The target is a DUF3105 domain-containing protein from Terrabacteria group bacterium ANGP1, and the sequence used may cover just one domain.

Target sequence: MWWVVAAALVVIAGGGWWAVSSRTAAQGGTTLGERVADEGREHVTIGTPIQYHAQPPASGSHFPSPLAPGVYPDGRPPGFWVHNLEHGYVVLVYKPPVSPALLDQFDAMERTFPKSKYGYAKLVVVPYAEMTHPFAALAWDWRLWLDAFDRQKVLAFYRAHVDRGPEDVP

The binder is a nanobody (VHH) with this starting sequence: EVQLVESGGGLVQAGGSLRLSCVASGISLDLGPVAWYRQPPGNERDWVATIYRDDTNYADSVKGRFTVSRDNAKNTLYLQMNSLEPEDTATYYCWDHPSGIWGQGTLVTVSS

Predicted complex (target, then binder):
Amino acid sequence: MWWVVAAALVVIAGGGWWAVSSRTAAQGGTTLGERVADEGREHVTIGTPIQYHAQPPASGSHFPSPLAPGVYPDGRPPGFWVHNLEHGYVVLVYKPPVSPALLDQFDAMERTFPKSKYGYAKLVVVPYAEMTHPFAALAWDWRLWLDAFDRQKVLAFYRAHVDRGPEDVP
Amino acid sequence: EVQLVESGGGLVQAGGSLRLSCVASGISLDLGPVAWYRQPPGNERDWVATIYRDDTNYADSVKGRFTVSRDNAKNTLYLQMNSLEPEDTATYYCWDHPSGIWGQGTLVTVSS
């Protein structure tokens, strides 16, 4: 008798918990990425070796100068674009090599992305070889792994994170 | 040696026009976003207009009244300001993204 009542209560509680979990997962969507532990934001002299715990880094020590928005197929040290992340940029990193056709897609994406609150798209695209996935979209303390280039996923991540770095500046 | 110099500010009556210039030296203005900002008296610096790859963007408060342009041969950024209102009173600054450099500013005063 009493073990039948206990079974009914477990089913009801499990059903409620499952419904809450399903709503949280659905609201999480395809665009948010994961939080990455903050590694600080100290400026260091250009050329100083910087050790990051995350690969690619989503925060940490960086050079005093960020990059202009754009696509950088020749690469740039992370010390430059970690500064961009602090300014509320999104950085798309990719594992090299990539085709010239894909580089053209990166250029087209950068030219057509929505403007930040400062009248230009806060987007940088750079190679980063030391990754377990072919792509990552980065914002300050956030990372979205991608198994293939997907402009719409990068756009969704951009809209969620642009202008939301620790410094609200151009 | 690297600098941005704004000019063309002054006193103007509401409804009037001014053209601001920003001349760059030691850098080229065509390597990234370049923009106009303004700082009203006692307030923070506000974004006005940006040009990047000949794409122009404006703050809602100035859209349709102001036009940003660039002359690469003269290494000069312009802001044509029409239908000026007293709320446009501010010090106007140009900003070059690749260098991170601000100009010294030019004062615009719009009287009613």

The site consists mostly of target loops, including Pro64 to Pro69, Tyr89, Lys115, Lys117 to Tyr120, Val169 and Pro170, with His87 and Glu110 contributed by helices. Numbering is sequential along each chain and follows no antibody scheme. Every effect described rests on a computed assessment of a predicted interface, so neither structures nor outcomes are measured. Each variant is made from, and compared with, the best design so far, called the parent.

## Variant 1: p.Tyr52Lys

Binder Tyr52, in CDR2, rests against target Pro69 and hydrogen-bonds to its backbone. With lysine in its place, predicted binding is much weaker. The model finds no reliable pose, possibly because a flexible, charged chain is a poor replacement for an aromatic face lying against proline.

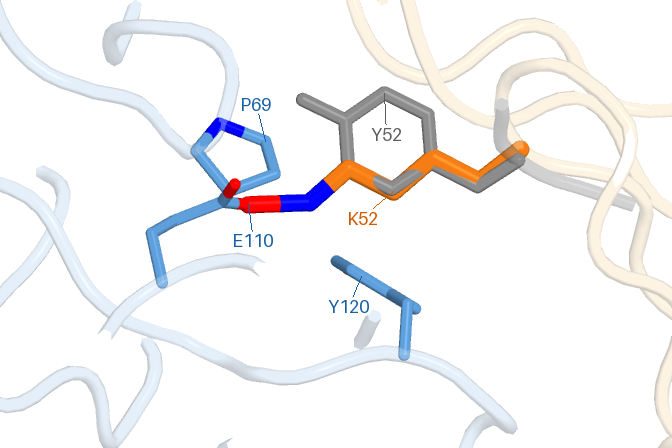
The p.Tyr52Lys substitution, with the old side chain in gray, the new one in orange, and target Pro69, Glu110 and Tyr120 in blue. These views use one predicted model apiece and draw its polar contacts as dashes; only those that persist from model to model count as bonds in the text.

## Variant 2: p.Tyr52Trp/p.His97Glu

Tryptophan enlarges the ring facing target Pro69, while glutamate replaces CDR3 His97, which hydrogen-bonds to target Tyr89 and Tyr120. The calculation strongly disfavors the pair, and no dependable complex emerges. Either the added bulk or a negative charge in largely nonpolar surroundings could be responsible.

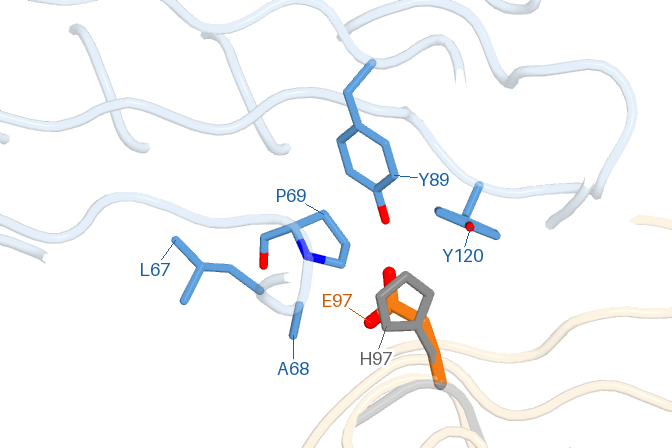
The p.His97Glu substitution, superimposed on the parent's pose, near target Pro69, Tyr89 and Tyr120.

## Variant 3: p.Pro33Ala

Binder Pro33, in CDR1, lies against target Pro69 and Tyr120. The alanine variant is much less likely to bind, by the model, and its placement is uncertain. Proline may supply both a nonpolar surface and a backbone restraint that alanine lacks.

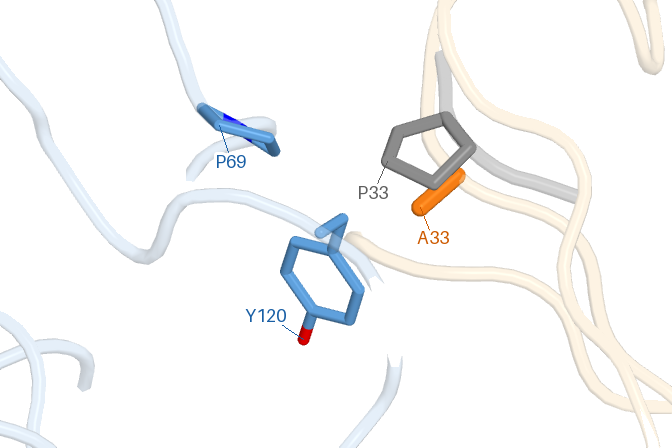
The p.Pro33Ala substitution beside target Pro69 and Tyr120.

## Variant 4: p.Asp55Leu

Leucine replaces CDR2 Asp55, which forms a salt bridge with target Lys115. The modelled interface deteriorates sharply, leaving no trustworthy pose. In this background, leucine apparently offers too little to offset the loss of the charge pair.

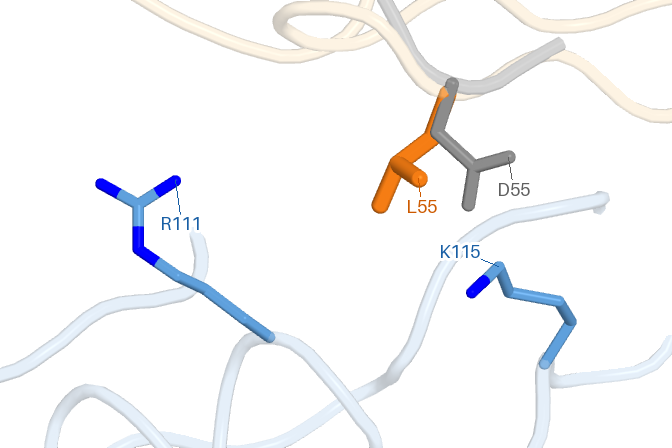
The p.Asp55Leu substitution, overlaid on the parent's pose, with target Arg111 and Lys115.

## Variant 5: p.Leu31Gly/p.Tyr52Ser

Two binder side chains shrink: CDR1 Leu31, which only grazes target Ala68, and Tyr52, the partner of target Pro69. Predicted binding is far weaker, and the model cannot place the nanobody with confidence. Removal of the aromatic ring is a plausible cause, although glycine could also loosen CDR1.

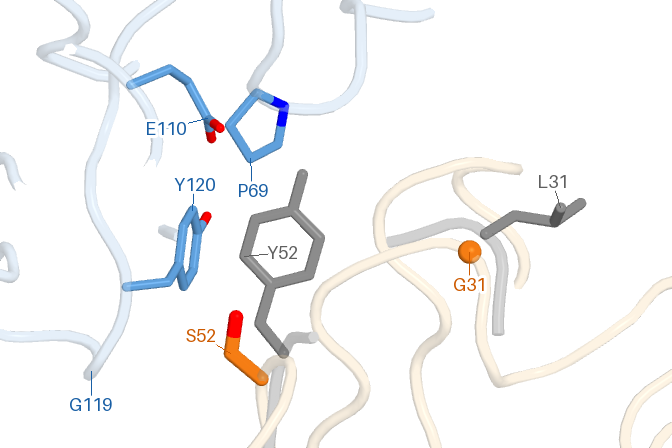
The p.Leu31Gly/p.Tyr52Ser substitutions with target Pro69, Glu110, Gly119 and Tyr120.

## Variant 6: p.Tyr52Phe

This substitution removes only the hydroxyl of binder Tyr52, which makes both a backbone hydrogen bond and a ring contact with target Pro69. The calculation favors the variant, and it becomes the parent. Phe52 keeps the Pro69 contact without the hydrogen bond. The ring therefore seems to be the useful part, while the hydroxyl's bond may not repay the cost of taking a polar group out of water.

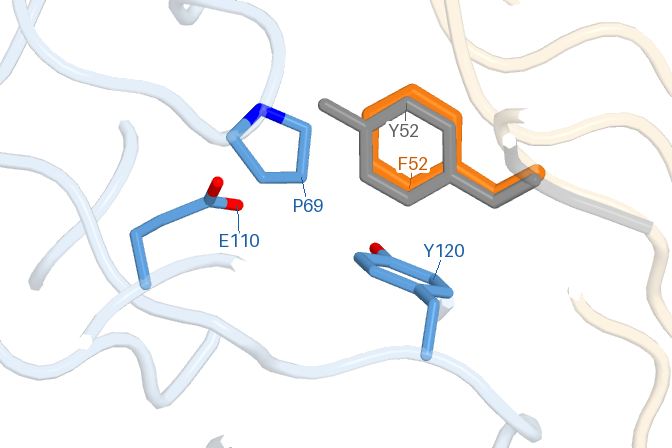
The p.Tyr52Phe substitution near target Pro69, Glu110 and Tyr120.

## Variant 7: p.His97Trp

Tryptophan replaces binder His97, the hydrogen-bond partner of target Tyr89 and Tyr120. The modelled interface becomes much worse. Trp97 leaves both tyrosines, instead contacting target Leu67 and Ala68 and hydrogen-bonding to the Leu67 backbone. The large, rigid indole probably cannot fit where histidine sits, and its new contacts do not appear to compensate.

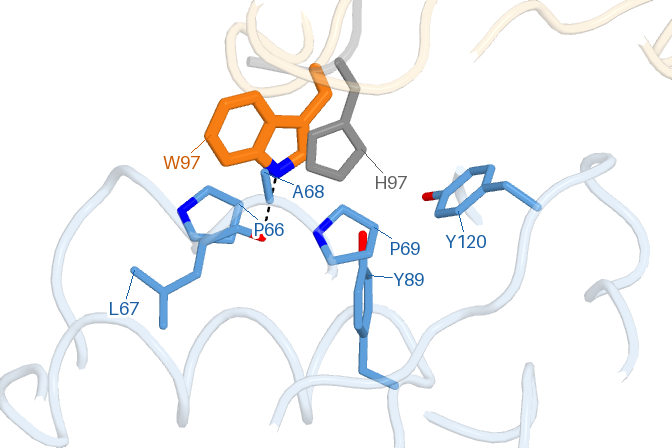
The p.His97Trp substitution among target Leu67, Ala68, Tyr89 and Tyr120.

## Variant 8: p.Asp55Leu

Binder Asp55, still paired with target Lys115, changes to leucine, this time alongside Phe52. The variant is strongly disfavored by the calculation. Leu55 reaches target Tyr120, as does Phe52, and binder Pro33 and Asn57 gain contacts too. However, framework Tyr37 loses its contact with target Tyr118, and framework Trp47 loses both its hydrogen bond to the Tyr118 backbone and its contact with target Gly119. Together with the missing salt bridge, these losses may outweigh the gains.

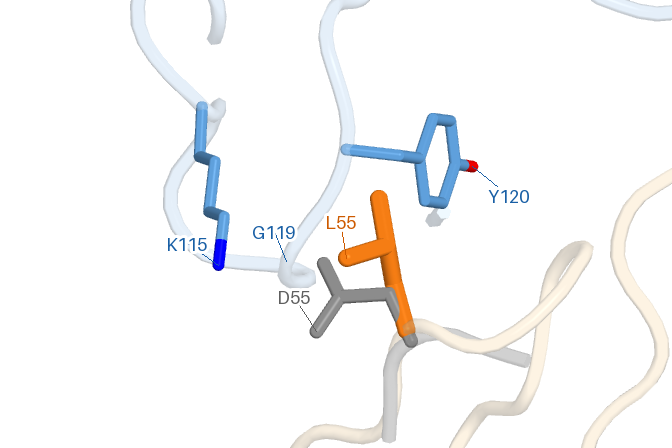
The p.Asp55Leu substitution, with the parent superimposed on the new pose, near target Lys115, Gly119 and Tyr120.

## Variant 9: p.Pro33Ala

Alanine now replaces Pro33 in the Phe52 parent, removing the ring that touches target Pro69 and Tyr120. Predicted binding is again much weaker, with no well-defined complex. The same result in two backgrounds suggests that proline's shape or rigidity matters whether position 52 holds tyrosine or phenylalanine.

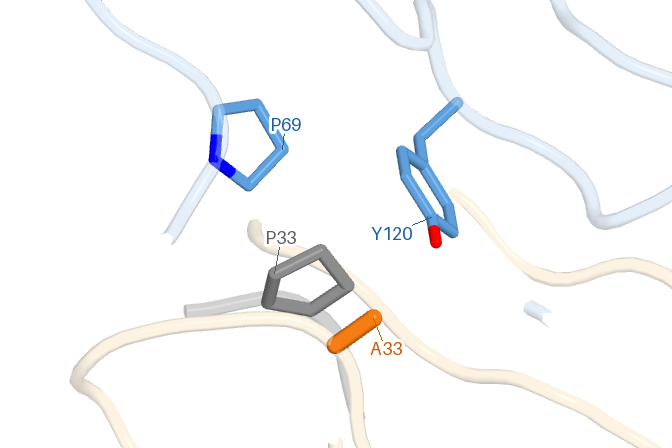
The p.Pro33Ala substitution facing target Pro69 and Tyr120.

## Variant 10: p.Phe52Val

Binder Phe52, which covers target Pro69, becomes the smaller, branched valine. By the model, binding is far less likely, and no pose is convincing. Hydrophobicity alone thus seems insufficient here, since valine lacks the reach and flat face of a phenyl ring.

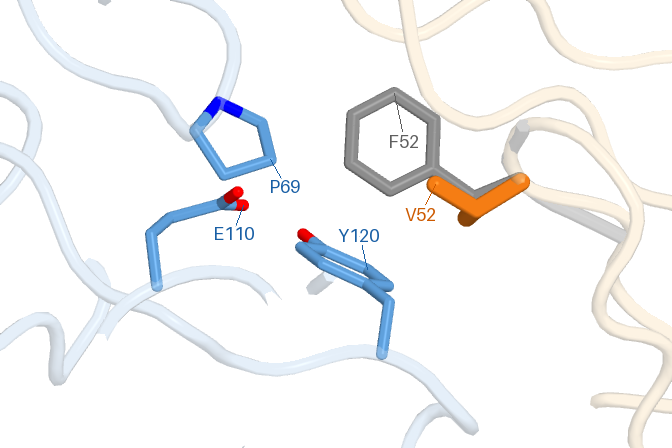
The p.Phe52Val substitution with target Pro69, Glu110 and Tyr120.

## Variant 11: p.Arg53Glu

CDR2 Arg53 forms a salt bridge with target Glu110 but also lies against the like-charged target Arg111. Reversing its charge makes predicted binding much weaker, and the nanobody's position is left unresolved. Glutamate would repel Glu110, which probably matters more than any attraction to Arg111.

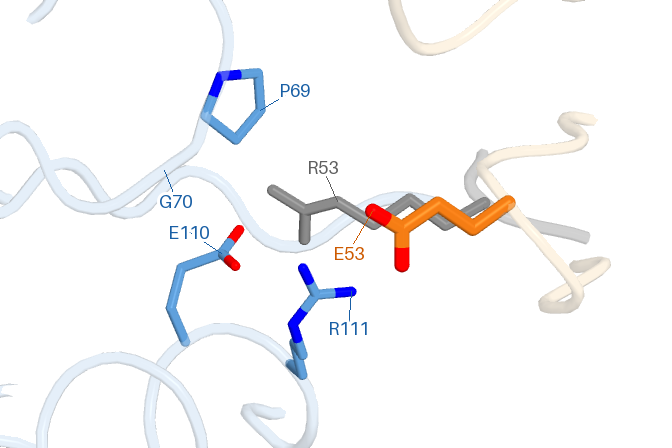
The p.Arg53Glu substitution, placed on the parent's pose, near target Pro69, Glu110 and Arg111.

## Variant 12: p.His97Met/p.Pro98Leu

Two CDR3 neighbors change: His97, hydrogen-bonded to target Tyr89 and Tyr120, and Pro98, which has no consistent target contact. The modelled interface improves, and both substitutions join Phe52 in the parent. Met97 settles against target Pro66, Ala68 and Tyr89, while Leu98 covers target Leu67 and Ala68. Flexible methionine may follow this nonpolar loop better than tryptophan does, but the paired change does not reveal each residue's share.

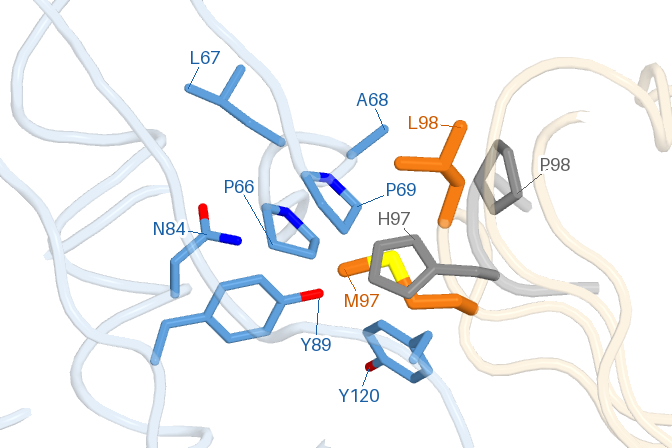
The p.His97Met/p.Pro98Leu substitutions with target Pro66, Leu67, Ala68, Tyr89 and Tyr120.

## Variant 13: p.Asp55Asn/p.Leu98Lys

Asparagine neutralizes binder Asp55, the partner of target Lys115, and lysine replaces binder Leu98 over target Leu67 and Ala68. The calculation disfavors this combination by a wide margin. Neither new side chain holds a consistent target contact. Binder Asn57 gains a hydrogen bond to Lys115, while binder Thr50 loses touch with target Gly119. The likely cost is giving up a salt bridge and a nonpolar contact with little in return.

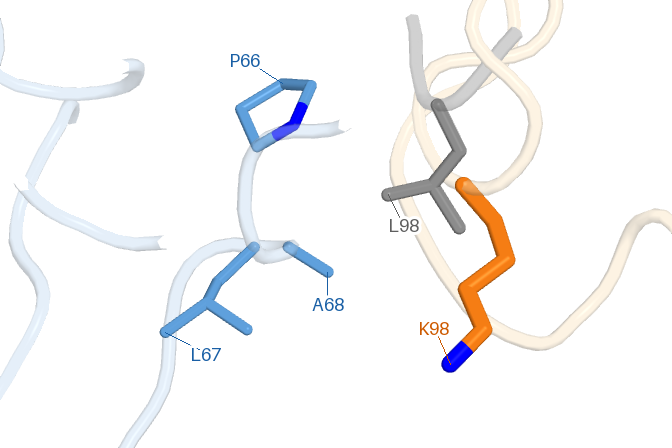
The p.Leu98Lys substitution beside target Pro66, Leu67 and Ala68.

## Variant 14: p.Pro33Leu/p.Asn57Leu

Leucines replace binder Pro33, which contacts target Pro69 and Tyr120, and CDR2 Asn57, which touches target Lys115 and hydrogen-bonds to the target Gly119 backbone. Predicted binding falls steeply, and no credible pose remains. The alanine variants suggest that losing Pro33 could be enough, although leucine also cannot make asparagine's side-chain hydrogen bonds.

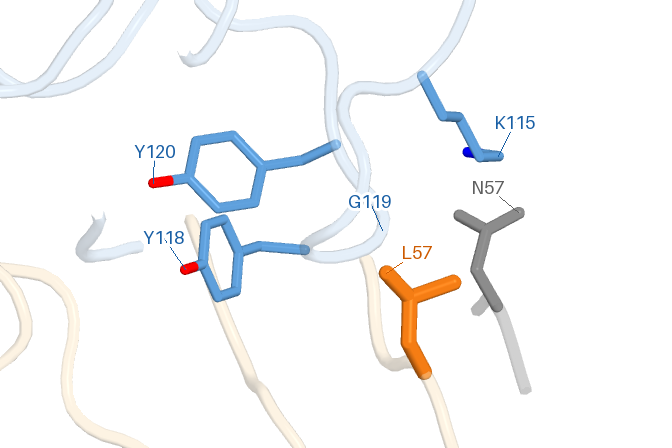
The p.Asn57Leu substitution near target Lys115, Tyr118, Gly119 and Tyr120.

## Variant 15: p.Asp55Leu

Leucine again removes the salt bridge between binder Asp55 and target Lys115, now in a parent carrying Phe52, Met97 and Leu98. Predicted binding is stronger, and Leu55 is carried forward.

Leu55 lies against target Tyr120. Binder Trp47 gains target Lys117, and binder Thr50 gains nonpolar contacts with target Tyr118 and Pro170. Meanwhile, binder Tyr37 leaves Pro170, and Trp47 again loses its Tyr118 hydrogen bond and Gly119 contact. Because Leu55 also reaches Tyr120 in variant 8, that contact alone cannot explain the reversal. The two parents differ only at positions 97 and 98, so the altered CDR3 may support a shifted fit in which leucine is useful.

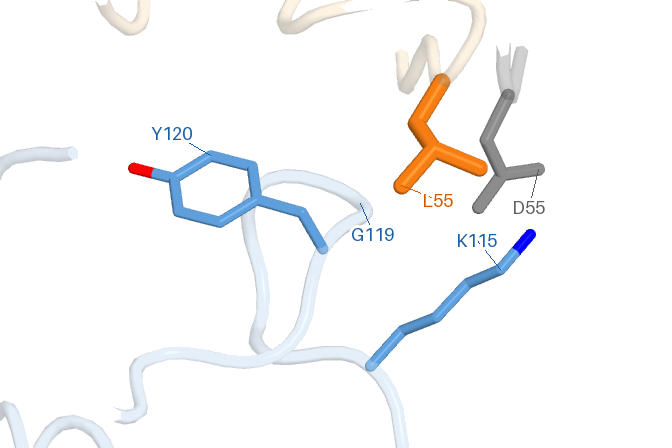
The p.Asp55Leu substitution with target Lys115, Gly119 and Tyr120.

## Variant 16: p.Phe52Tyr

The hydroxyl is restored to binder Phe52, whose ring now touches target Ala68, Pro69 and Tyr120. This variant is less likely to bind, by the model. Tyr52 recovers the hydrogen bond to the Pro69 backbone but loses Ala68 and Tyr120. Satisfying the hydroxyl may draw the ring away from its broader nonpolar contacts.

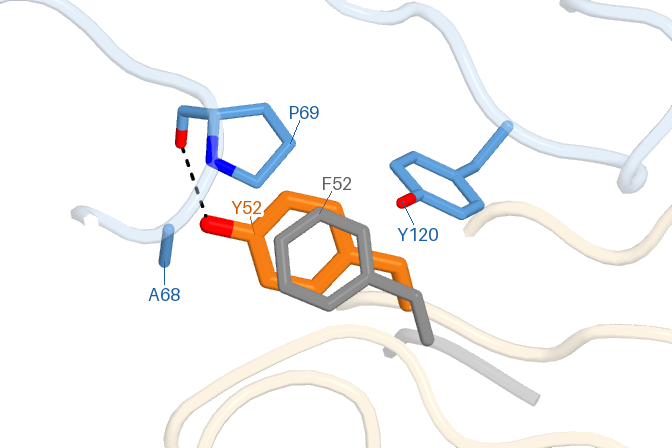
The p.Phe52Tyr substitution beside target Ala68, Pro69 and Tyr120.

## Variant 17: p.Leu98Pro

Binder Leu98, which covers target Leu67 and Ala68 and hydrogen-bonds through its backbone to target Ser65, reverts to proline. The modelled interface deteriorates. Pro98 keeps the Ser65 bond but loses both nonpolar contacts. This single reversion isolates a contribution from Leu98 in the current parent, probably through its side-chain packing.

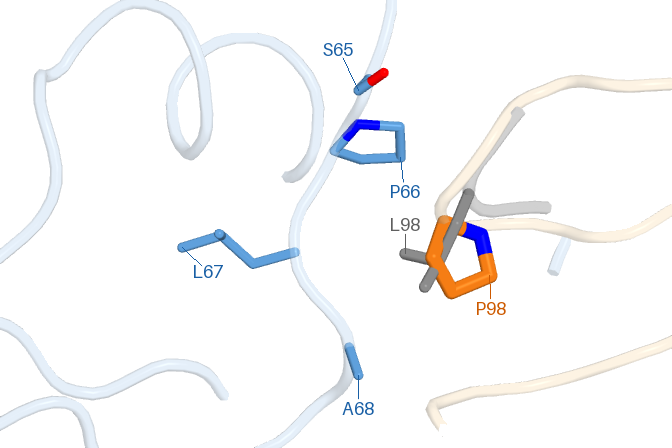
The p.Leu98Pro substitution along target Ser65, Pro66, Leu67 and Ala68.

## Variant 18: p.Gly32Asp/p.Thr56Ile

Aspartate replaces CDR1 Gly32, which just brushes target Ala68, and isoleucine replaces CDR2 Thr56, which makes marginal contact with target Gly119. The pair is heavily disfavored by the calculation and yields no reliable complex. Such slight contacts do not explain the loss, though a change in loop conformation is possible.

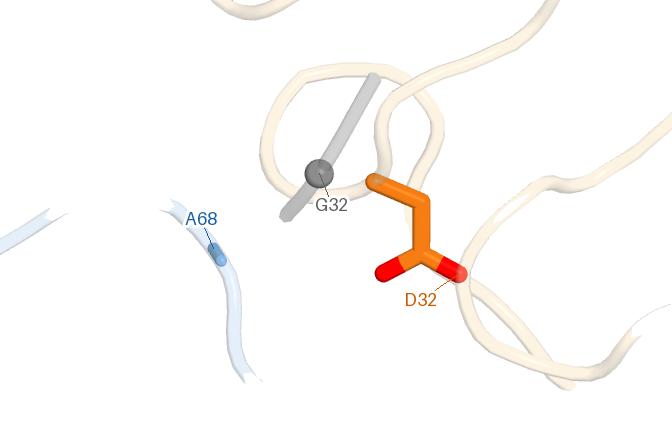
The p.Gly32Asp substitution, overlaid on the parent's pose, near target Ala68.

## The resulting design and the target's preferences

The best design is variant 15, which carries p.Tyr52Phe/p.Asp55Leu/p.His97Met/p.Pro98Leu. Its interface is modelled with confidence, and its predicted binding is much stronger than that of the starting nanobody.

Final sequence: EVQLVESGGGLVQAGGSLRLSCVASGISLDLGPVAWYRQPPGNERDWVATIFRDLTNYADSVKGRFTVSRDNAKNTLYLQMNSLEPEDTATYYCWDMLSGIWGQGTLVTVSS

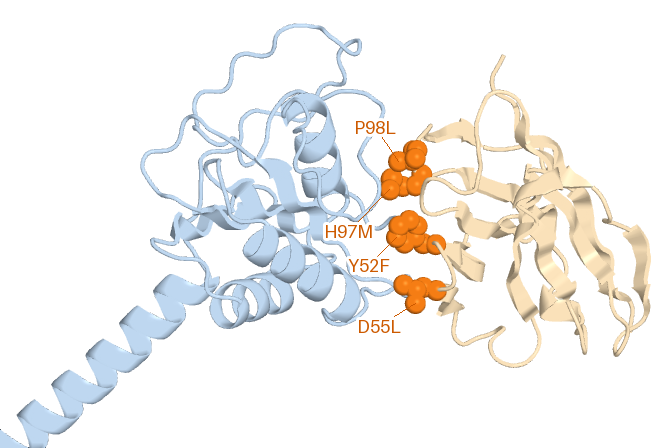
The final complex, with the target in pale blue, the binder in pale orange, and side chains that differ from the start as orange spheres.

The predictions favor a binder that covers the target's loops with well-fitted nonpolar side chains. Around target Pro69 and Tyr120, this means proline at binder position 33 and an aromatic ring at 52, preferably phenylalanine. Along target Pro66 to Ala68, it means Met97 paired with Leu98, of which only leucine is tested separately. Position 55 depends on context: leucine is favored with that CDR3 pair, and aspartate without it.

A positive charge at binder position 53 appears to suit target Glu110. Binder Trp47, Thr50 and Asn57 engage target Lys117 to Gly119, and binder Trp95 covers target Val169 and Pro170, although none of these four is varied alone.

The predictions argue against replacing Pro33, placing a small or charged residue at 52, reversing the charge at 53, or putting tryptophan at 97. New charges at 32, 97 and 98 also warrant caution, although each appears only in a double substitution.